Mutating a nanobody against PurS

The target is phosphoribosylformylglycinamidine synthase subunit PurS, from the Terrabacteria group.

Target sequence: MYYKATIRVTLRPSVLDPAGVAVRSGLQQLGYTGVSNVRIGKYIELELEATDDAEARRQIDRLCDQMLANPVIEVYKFEIAALEAAAR

Starting nanobody, numbered sequentially along the chain: EVQLVESGGGLVQPGGSLRLSCAASGRTDGVLSMGWYRQAPGKGRELVAGIRSTGRITGYADSVKGRFTISRDNAKNTLYLQMNSLRPEDTAVYYCAFREFGGRFWLPEEFEYWGQGTLVTVSS

Modelled complex:
């Protein structure tokens, strides 16, 4: 079976996000003074082959841990959806 | 929203065993990290054991390696901690904690959902 994965990689909650700080500062200069806690990350889409949902999740967790996220400073979330063979 | 309820704590003699359970309910399909923490009086919460939602990679505090085993029952949405060869130093309130993201660092302030805790007392 084939799966589409959507993966979000961000800095750990306890790590300062300089890009987020800069964006928040810019938004405040534009008058959006109610904006706080801006966090900037990576959005990754990929497709993979797996026998079932559980195997797909194991592969994606391994990919995130080994390659897509820096293990020292980043965390990740992911979602999967099975792709139908007839789907466009 | 995830709700966590611990059970299985109690008074036990040194060398004894207990099995803690953490029943999870609510939207658990997004949970990627699950762990047991403990807090002794006057101390901060420390990680005891961690497991990924996939069942892969377990981490143990050095002080409990070889004595404690973390596991989960996927069908029952339950996390377990089997505690053997208990020592007085293991006396603490034990908490289960879940979060919806993966990562190598398991700081307690980075966990989103916590149970109320279950007291374990190891004493003669």

All structures here are computed rather than measured, as is every judgment that binding rises, falls or holds.

Problem: What is the predicted verdict on Glu100 to Asp with Gly102 to Ile, both in the binder's CDR3?

Solution: Beneficial. Glu100 only grazes target Lys77, whereas Asp forms a salt bridge with it. Ile102 keeps glycine's backbone hydrogen bond to target Tyr76 and adds hydrophobic contact with Tyr76 and Phe78 on that strand. Either mutation could be responsible, and this mutant becomes the parent.

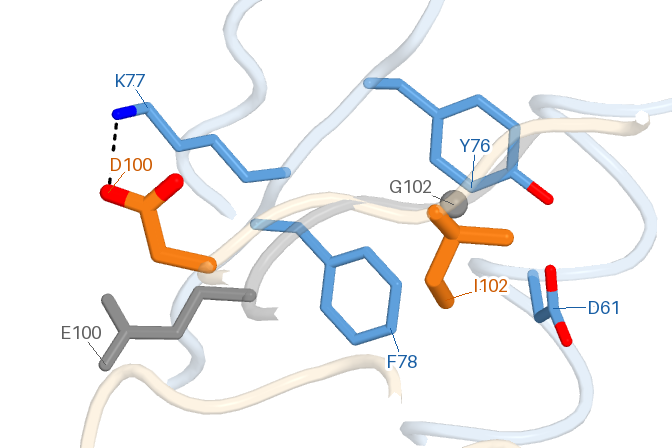
Gly102 to Ile and Glu100 to Asp, with old side chains gray, new ones orange, and target residues, including Tyr76, Lys77 and Phe78, blue. Only one of the repeated predictions is pictured each time, with dashes for its possible hydrogen bonds; the description keeps to bonds found in a majority of the models.

Problem: Suppose Glu110 to Gln were introduced into CDR3. What would happen to predicted binding?

Solution: It would weaken sharply. Glu110 forms a salt bridge with target Arg12, rests against Pro13 and hydrogen-bonds to Ser14. Gln, similar in size but neutral, merely brushes Pro13, suggesting that the charge holds this loop.

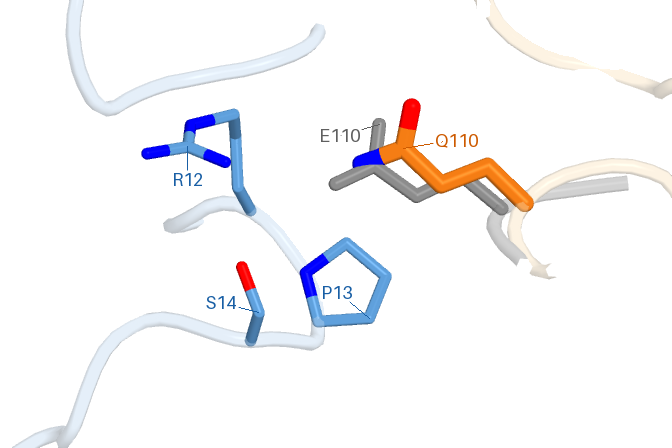
Glu110 to Gln beside target Arg12, Pro13 and Ser14.

Problem: Is the Ile102 to Pro mutant predicted to bind more strongly or more weakly than the parent?

Solution: Far more weakly, with no reliable bound structure. Proline lacks a backbone NH and restricts the chain, which may disrupt the backbone pairing with target Tyr76.

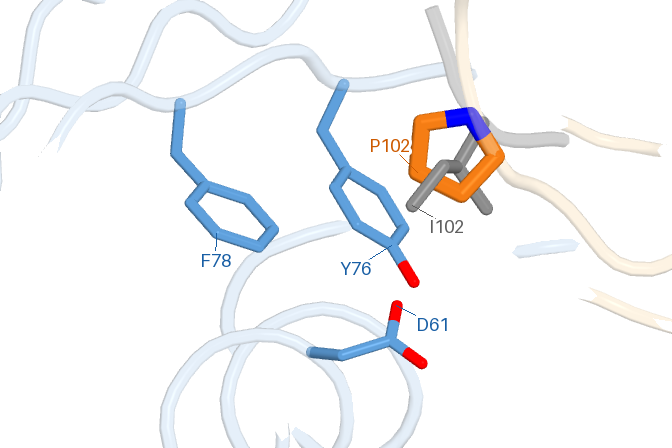
Ile102 to Pro near target Tyr76 and Phe78.

Problem: Does the Glu110 to Ala mutant lose predicted affinity?

Solution: Yes, a great deal, and its placement becomes uncertain. Like Gln, Ala cannot pair with the charge of target Arg12, which strengthens the case for an acid here.

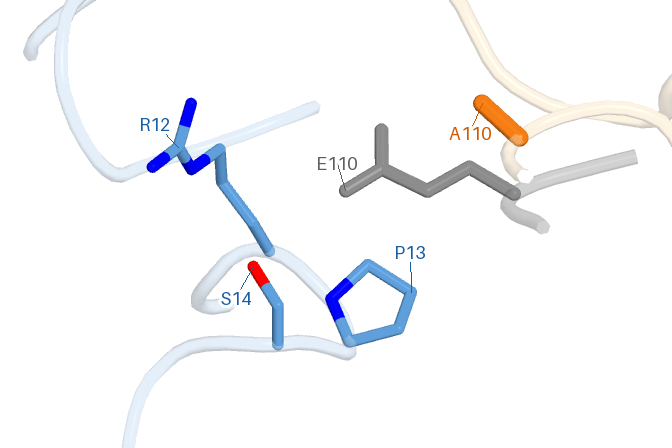
Glu110 to Ala facing target Arg12, Pro13 and Ser14.

Problem: Is the binder predicted to bind better with Gly103 to Arg and Phe105 to Gln in CDR3?

Solution: No, much worse. Gly103 lightly touches target Val75. Arg makes more contact, including a hydrogen bond to the target's Val72 backbone, but brings positive charge close to Arg12. Gln105 gives up the ring's packing against target Arg12 and Val72. Repulsion and lost packing may both contribute.

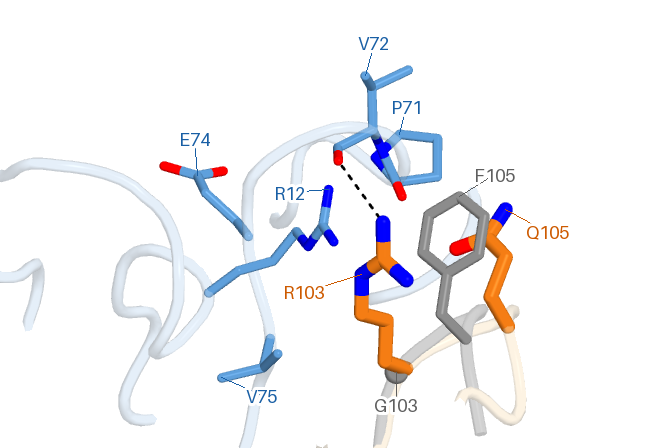
Gly103 to Arg and Phe105 to Gln among target Arg12, Val72 and Val75.

Problem: What is the predicted verdict on Arg52 to Met in CDR2 with Phe101 to Leu in CDR3?

Solution: Strongly detrimental, leaving no trustworthy complex. In the parent, Arg52 pairs with Asp61 on the target's helix, and Phe101 lies against target Pro13 and Val75. A charge and an aromatic ring disappear together, so their effects cannot be separated.

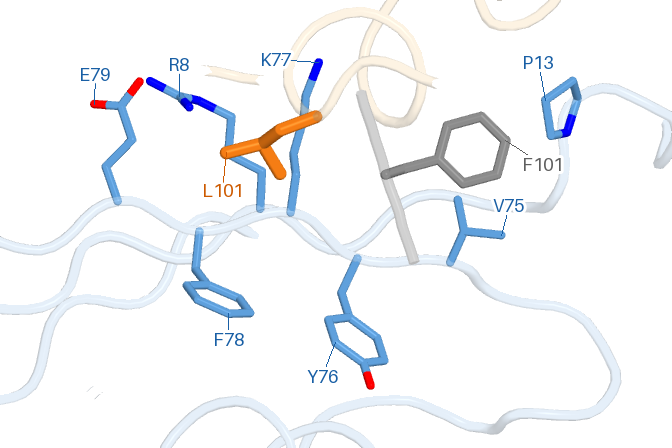
Phe101 to Leu, laid onto the parent's pose, near target Pro13 and Val75.

Problem: Suppose Thr54 to Asp in CDR2, Phe101 to Gln and Ile102 to Leu were introduced. How would predicted binding respond?

Solution: It would fall steeply. Thr54 touches target Arg57, while Asp sits near the like charge of Asp61. Gln101 keeps target Val75 but loses Pro13, and Leu102 keeps target Tyr76 but loses Phe78. Each is a plausible cost.

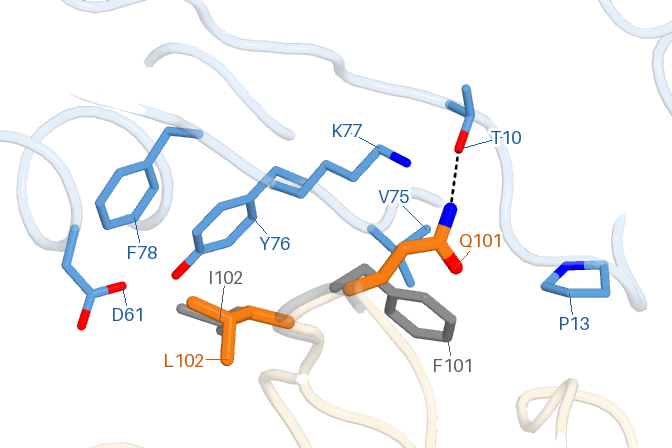
Ile102 to Leu and Phe101 to Gln near target Pro13, Val75, Tyr76 and Phe78.

Problem: Does Leu107 to Pro in CDR3 make a stronger or weaker binder in the model?

Solution: Stronger, and this mutant is the new parent. Both residues only skim target Arg12, so contacts do not explain the gain. Proline may stiffen the loop in a useful shape.

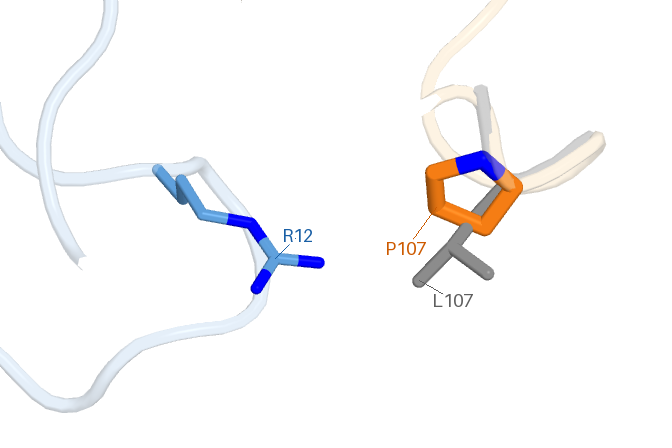
Leu107 to Pro beside target Arg12.

Problem: Does a mutant with Leu32 to Ser in CDR1, plus Arg52 to Pro and Arg56 to Leu in CDR2, lose predicted affinity?

Solution: No, it gains affinity and becomes the parent. Ser32 lets go of target Lys77, but binder Val31 now meets Lys77 and Phe78. Pro52 gives up the salt bridge to target Asp61 and a hydrogen bond to Tyr76. Where Arg56 hardly reached the target's helix, Leu lies against Asp61 and Arg62, and binder Ile57 settles against target Asp65. The new packing seems to outweigh the lost polar contacts, though no single mutation can be credited.

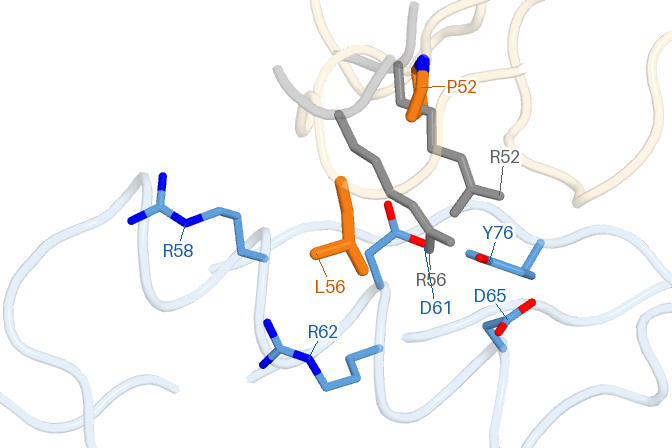
Arg56 to Leu and Arg52 to Pro along target Asp61, Arg62 and Asp65.

Problem: Is binding predicted to improve with Ile57 to Phe in CDR2 and Ile102 to Ser?

Solution: No, it is worse. Phe57 extends its contact from target Asp65 to Asp61 and Arg62. Ser102 keeps the backbone bond to target Tyr76 but loses Phe78 and Asp61, which may cost more than the larger ring adds.

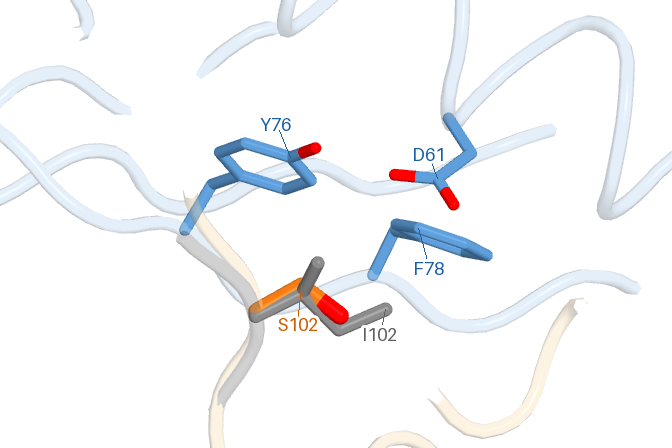
Ile102 to Ser near target Asp61, Tyr76 and Phe78.

Problem: What is the predicted verdict on Leu56 to Arg with Phe101 to Leu?

Solution: Highly detrimental. Arg56 forms salt bridges with target Asp61 and Asp65 and hydrogen-bonds to Tyr76, but its binder neighbors Thr54 and Ile57 lose helix contacts. Leu101 trades target Pro13 for Lys77. The added salt bridges apparently cannot compensate.

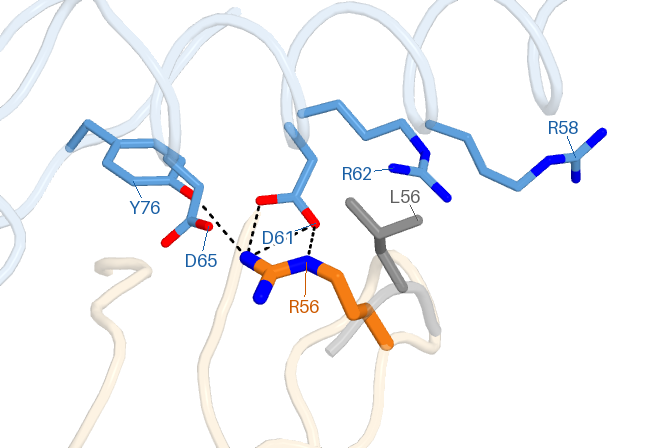
Leu56 to Arg near target Asp61, Arg62, Asp65 and Tyr76.

Problem: Suppose Gly103 to Glu were introduced. What would become of predicted binding?

Solution: It would drop sharply, with no dependable placement. Gly103 only grazes target Val75 and Tyr76. Since the Arg mutant also fared poorly, the issue may be space or glycine's backbone freedom more than charge.

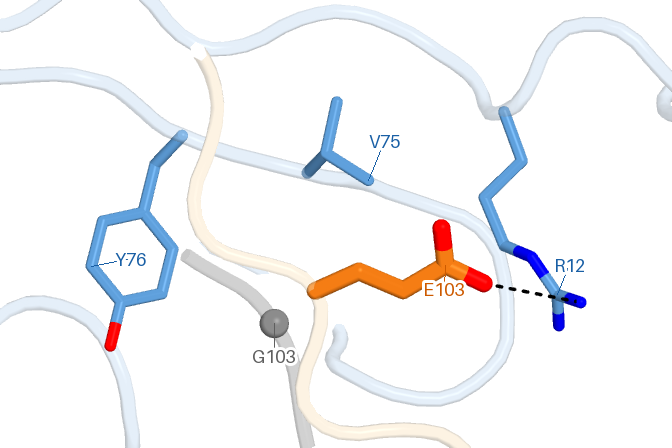
Gly103 to Glu near target Arg12, Val75 and Tyr76.

Problem: With Phe101 to Ala and Arg104 to Gly in CDR3, is the predicted binding stronger or weaker than the parent's?

Solution: Much weaker, and no convincing complex emerges. The parent's Arg104 forms a salt bridge with target Asp65 and leans on Pro71. Gly can do neither, while Ala removes the ring that covers target Pro13 and Val75.

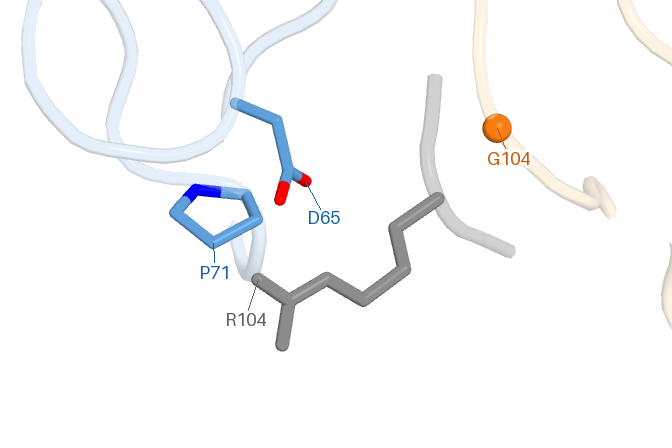
Arg104 to Gly, laid onto the parent's pose, beside target Asp65 and Pro71.

Problem: Does the mutant with Leu56 to Pro and Phe101 to Met lose predicted affinity?

Solution: Yes, heavily. Pro56 loses target Arg62 and scarcely reaches Asp61, while binder Thr54 loses its hydrogen bond to that aspartate. Met101 lies along target Val75, Tyr76 and Lys77 but misses Pro13, so being hydrophobic may not suffice here.

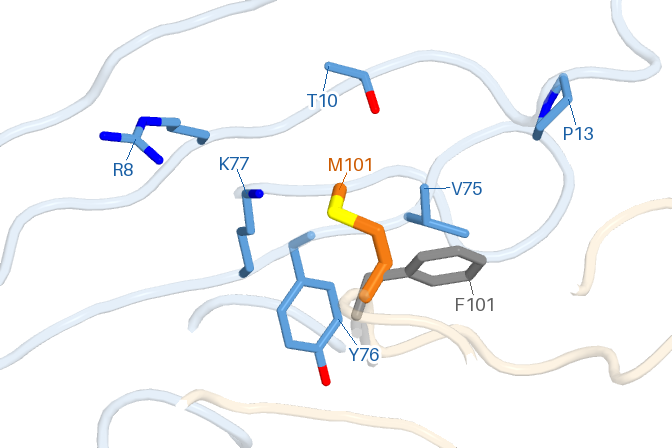
Phe101 to Met near target Pro13, Val75, Tyr76 and Lys77.

Problem: Does the modelled binder do better with Phe101 to Asn, Ile102 to Phe and Arg104 to Gln?

Solution: No, far worse, and its position is unresolved. Asn is a polar replacement for the ring against target Pro13, Gln cannot form the salt bridge to target Asp65, and Phe may crowd the space by target Tyr76 and Phe78. The culprit is unclear.

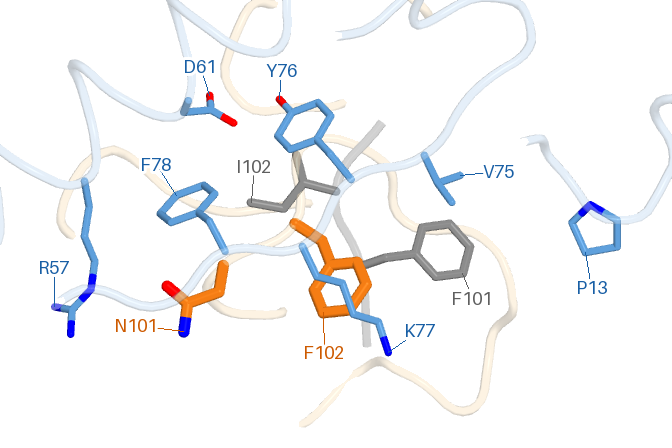
Ile102 to Phe and Phe101 to Asn near target Pro13, Val75, Tyr76 and Phe78.

Problem: What is the predicted verdict on Thr54 to Ala, Leu56 to Ser and Arg104 to His?

Solution: Severely detrimental, with no credible bound arrangement. Ala removes the hydroxyl that can bond to target Asp61, Ser offers less surface to target Arg62, and the shorter, mostly neutral His is a poor partner for target Asp65. All could loosen the hold on the helix.

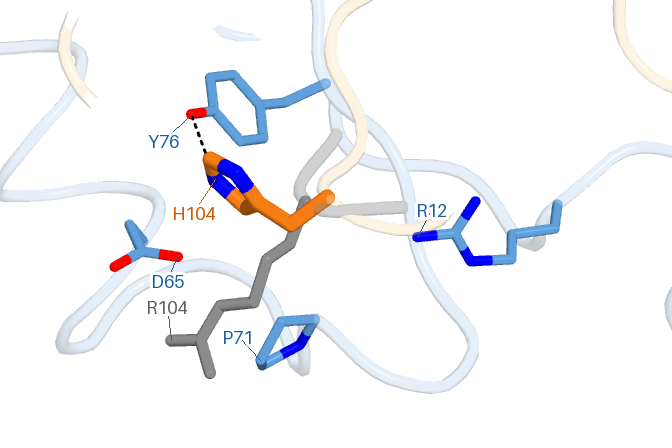
Arg104 to His near target Asp65 and Pro71.

Problem: Suppose Phe101 to Ser and Phe105 to Val were introduced. What would predicted binding do?

Solution: It would weaken. Ser101 keeps target Val75 but swaps Pro13 for Lys77. Val105 keeps target Arg12 and shifts from Pro71 to Val72. The contacts do not explain why losing both rings costs less than the other Phe101 mutants do.

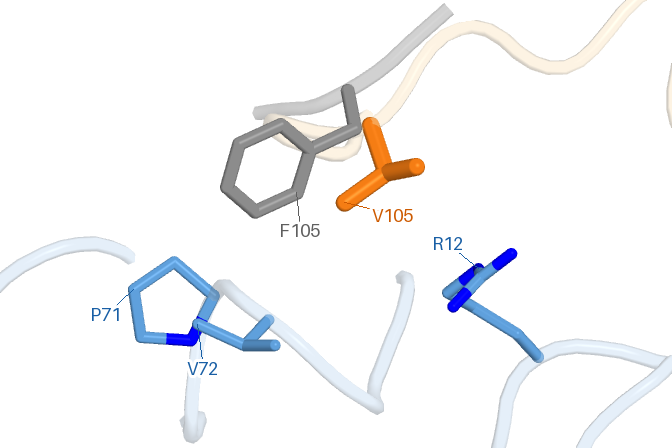
Phe105 to Val near target Arg12, Pro71 and Val72.

Problem: Is a mutant with Val31 to Leu in CDR1, Thr54 to Ser and Ile57 to Val expected to be stronger or weaker?

Solution: Far weaker. Leu31 loses target Lys77 and Phe78, and Val57 loses target Asp65. Ser54 keeps the hydrogen bond to target Asp61 but no longer meets Arg58. Even conservative swaps seem to upset a close fit.

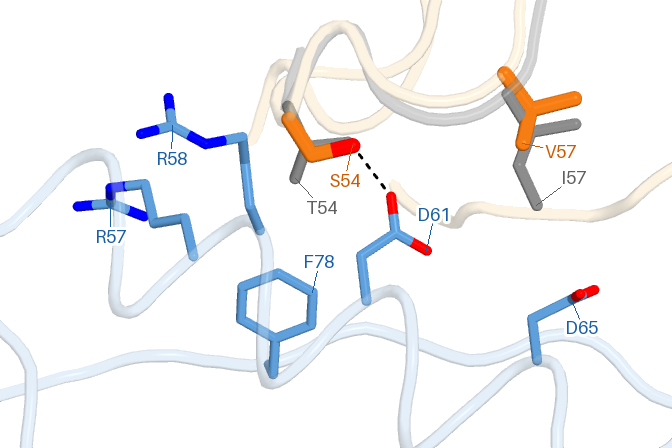
Thr54 to Ser and Ile57 to Val along target Arg58, Asp61 and Asp65.

The best design carries Leu32 to Ser, Arg52 to Pro, Arg56 to Leu, Glu100 to Asp, Gly102 to Ile and Leu107 to Pro. It is predicted to bind far better than the starting nanobody, with a confidently modelled interface.

Final sequence: EVQLVESGGGLVQPGGSLRLSCAASGRTDGVSSMGWYRQAPGKGRELVAGIPSTGLITGYADSVKGRFTISRDNAKNTLYLQMNSLRPEDTAVYYCAFRDFIGRFWPPEEFEYWGQGTLVTVSS

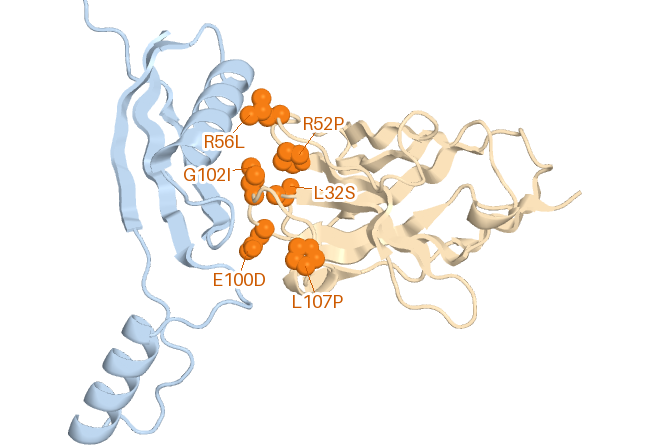
The final complex, with the target pale blue, the binder pale orange and side chains that differ from the start as orange spheres.

Against PurS, the predictions favor a CDR3 that pairs with the target's strand through the backbone at binder position 102, with Ile covering target Tyr76 and Phe78. They favor an acid at 110 for target Arg12, Gly at 103 and Pro at 107. With less certainty, because these changed only in combination, they favor Asp100 for target Lys77, Arg104 for target Asp65, Phe101 against target Pro13 and Val75, and Phe105 against target Arg12 and Pro71.

On the target's charged helix, the predictions lean toward close packing by binder Thr54, Leu56 and Ile57, with Val31 meeting the strand nearby. They disfavor neutralizing binder position 110, putting proline at 102 or adding a long, charged side chain at 103. Placing like charges together and trading snug packing for extra salt bridges also appear best avoided.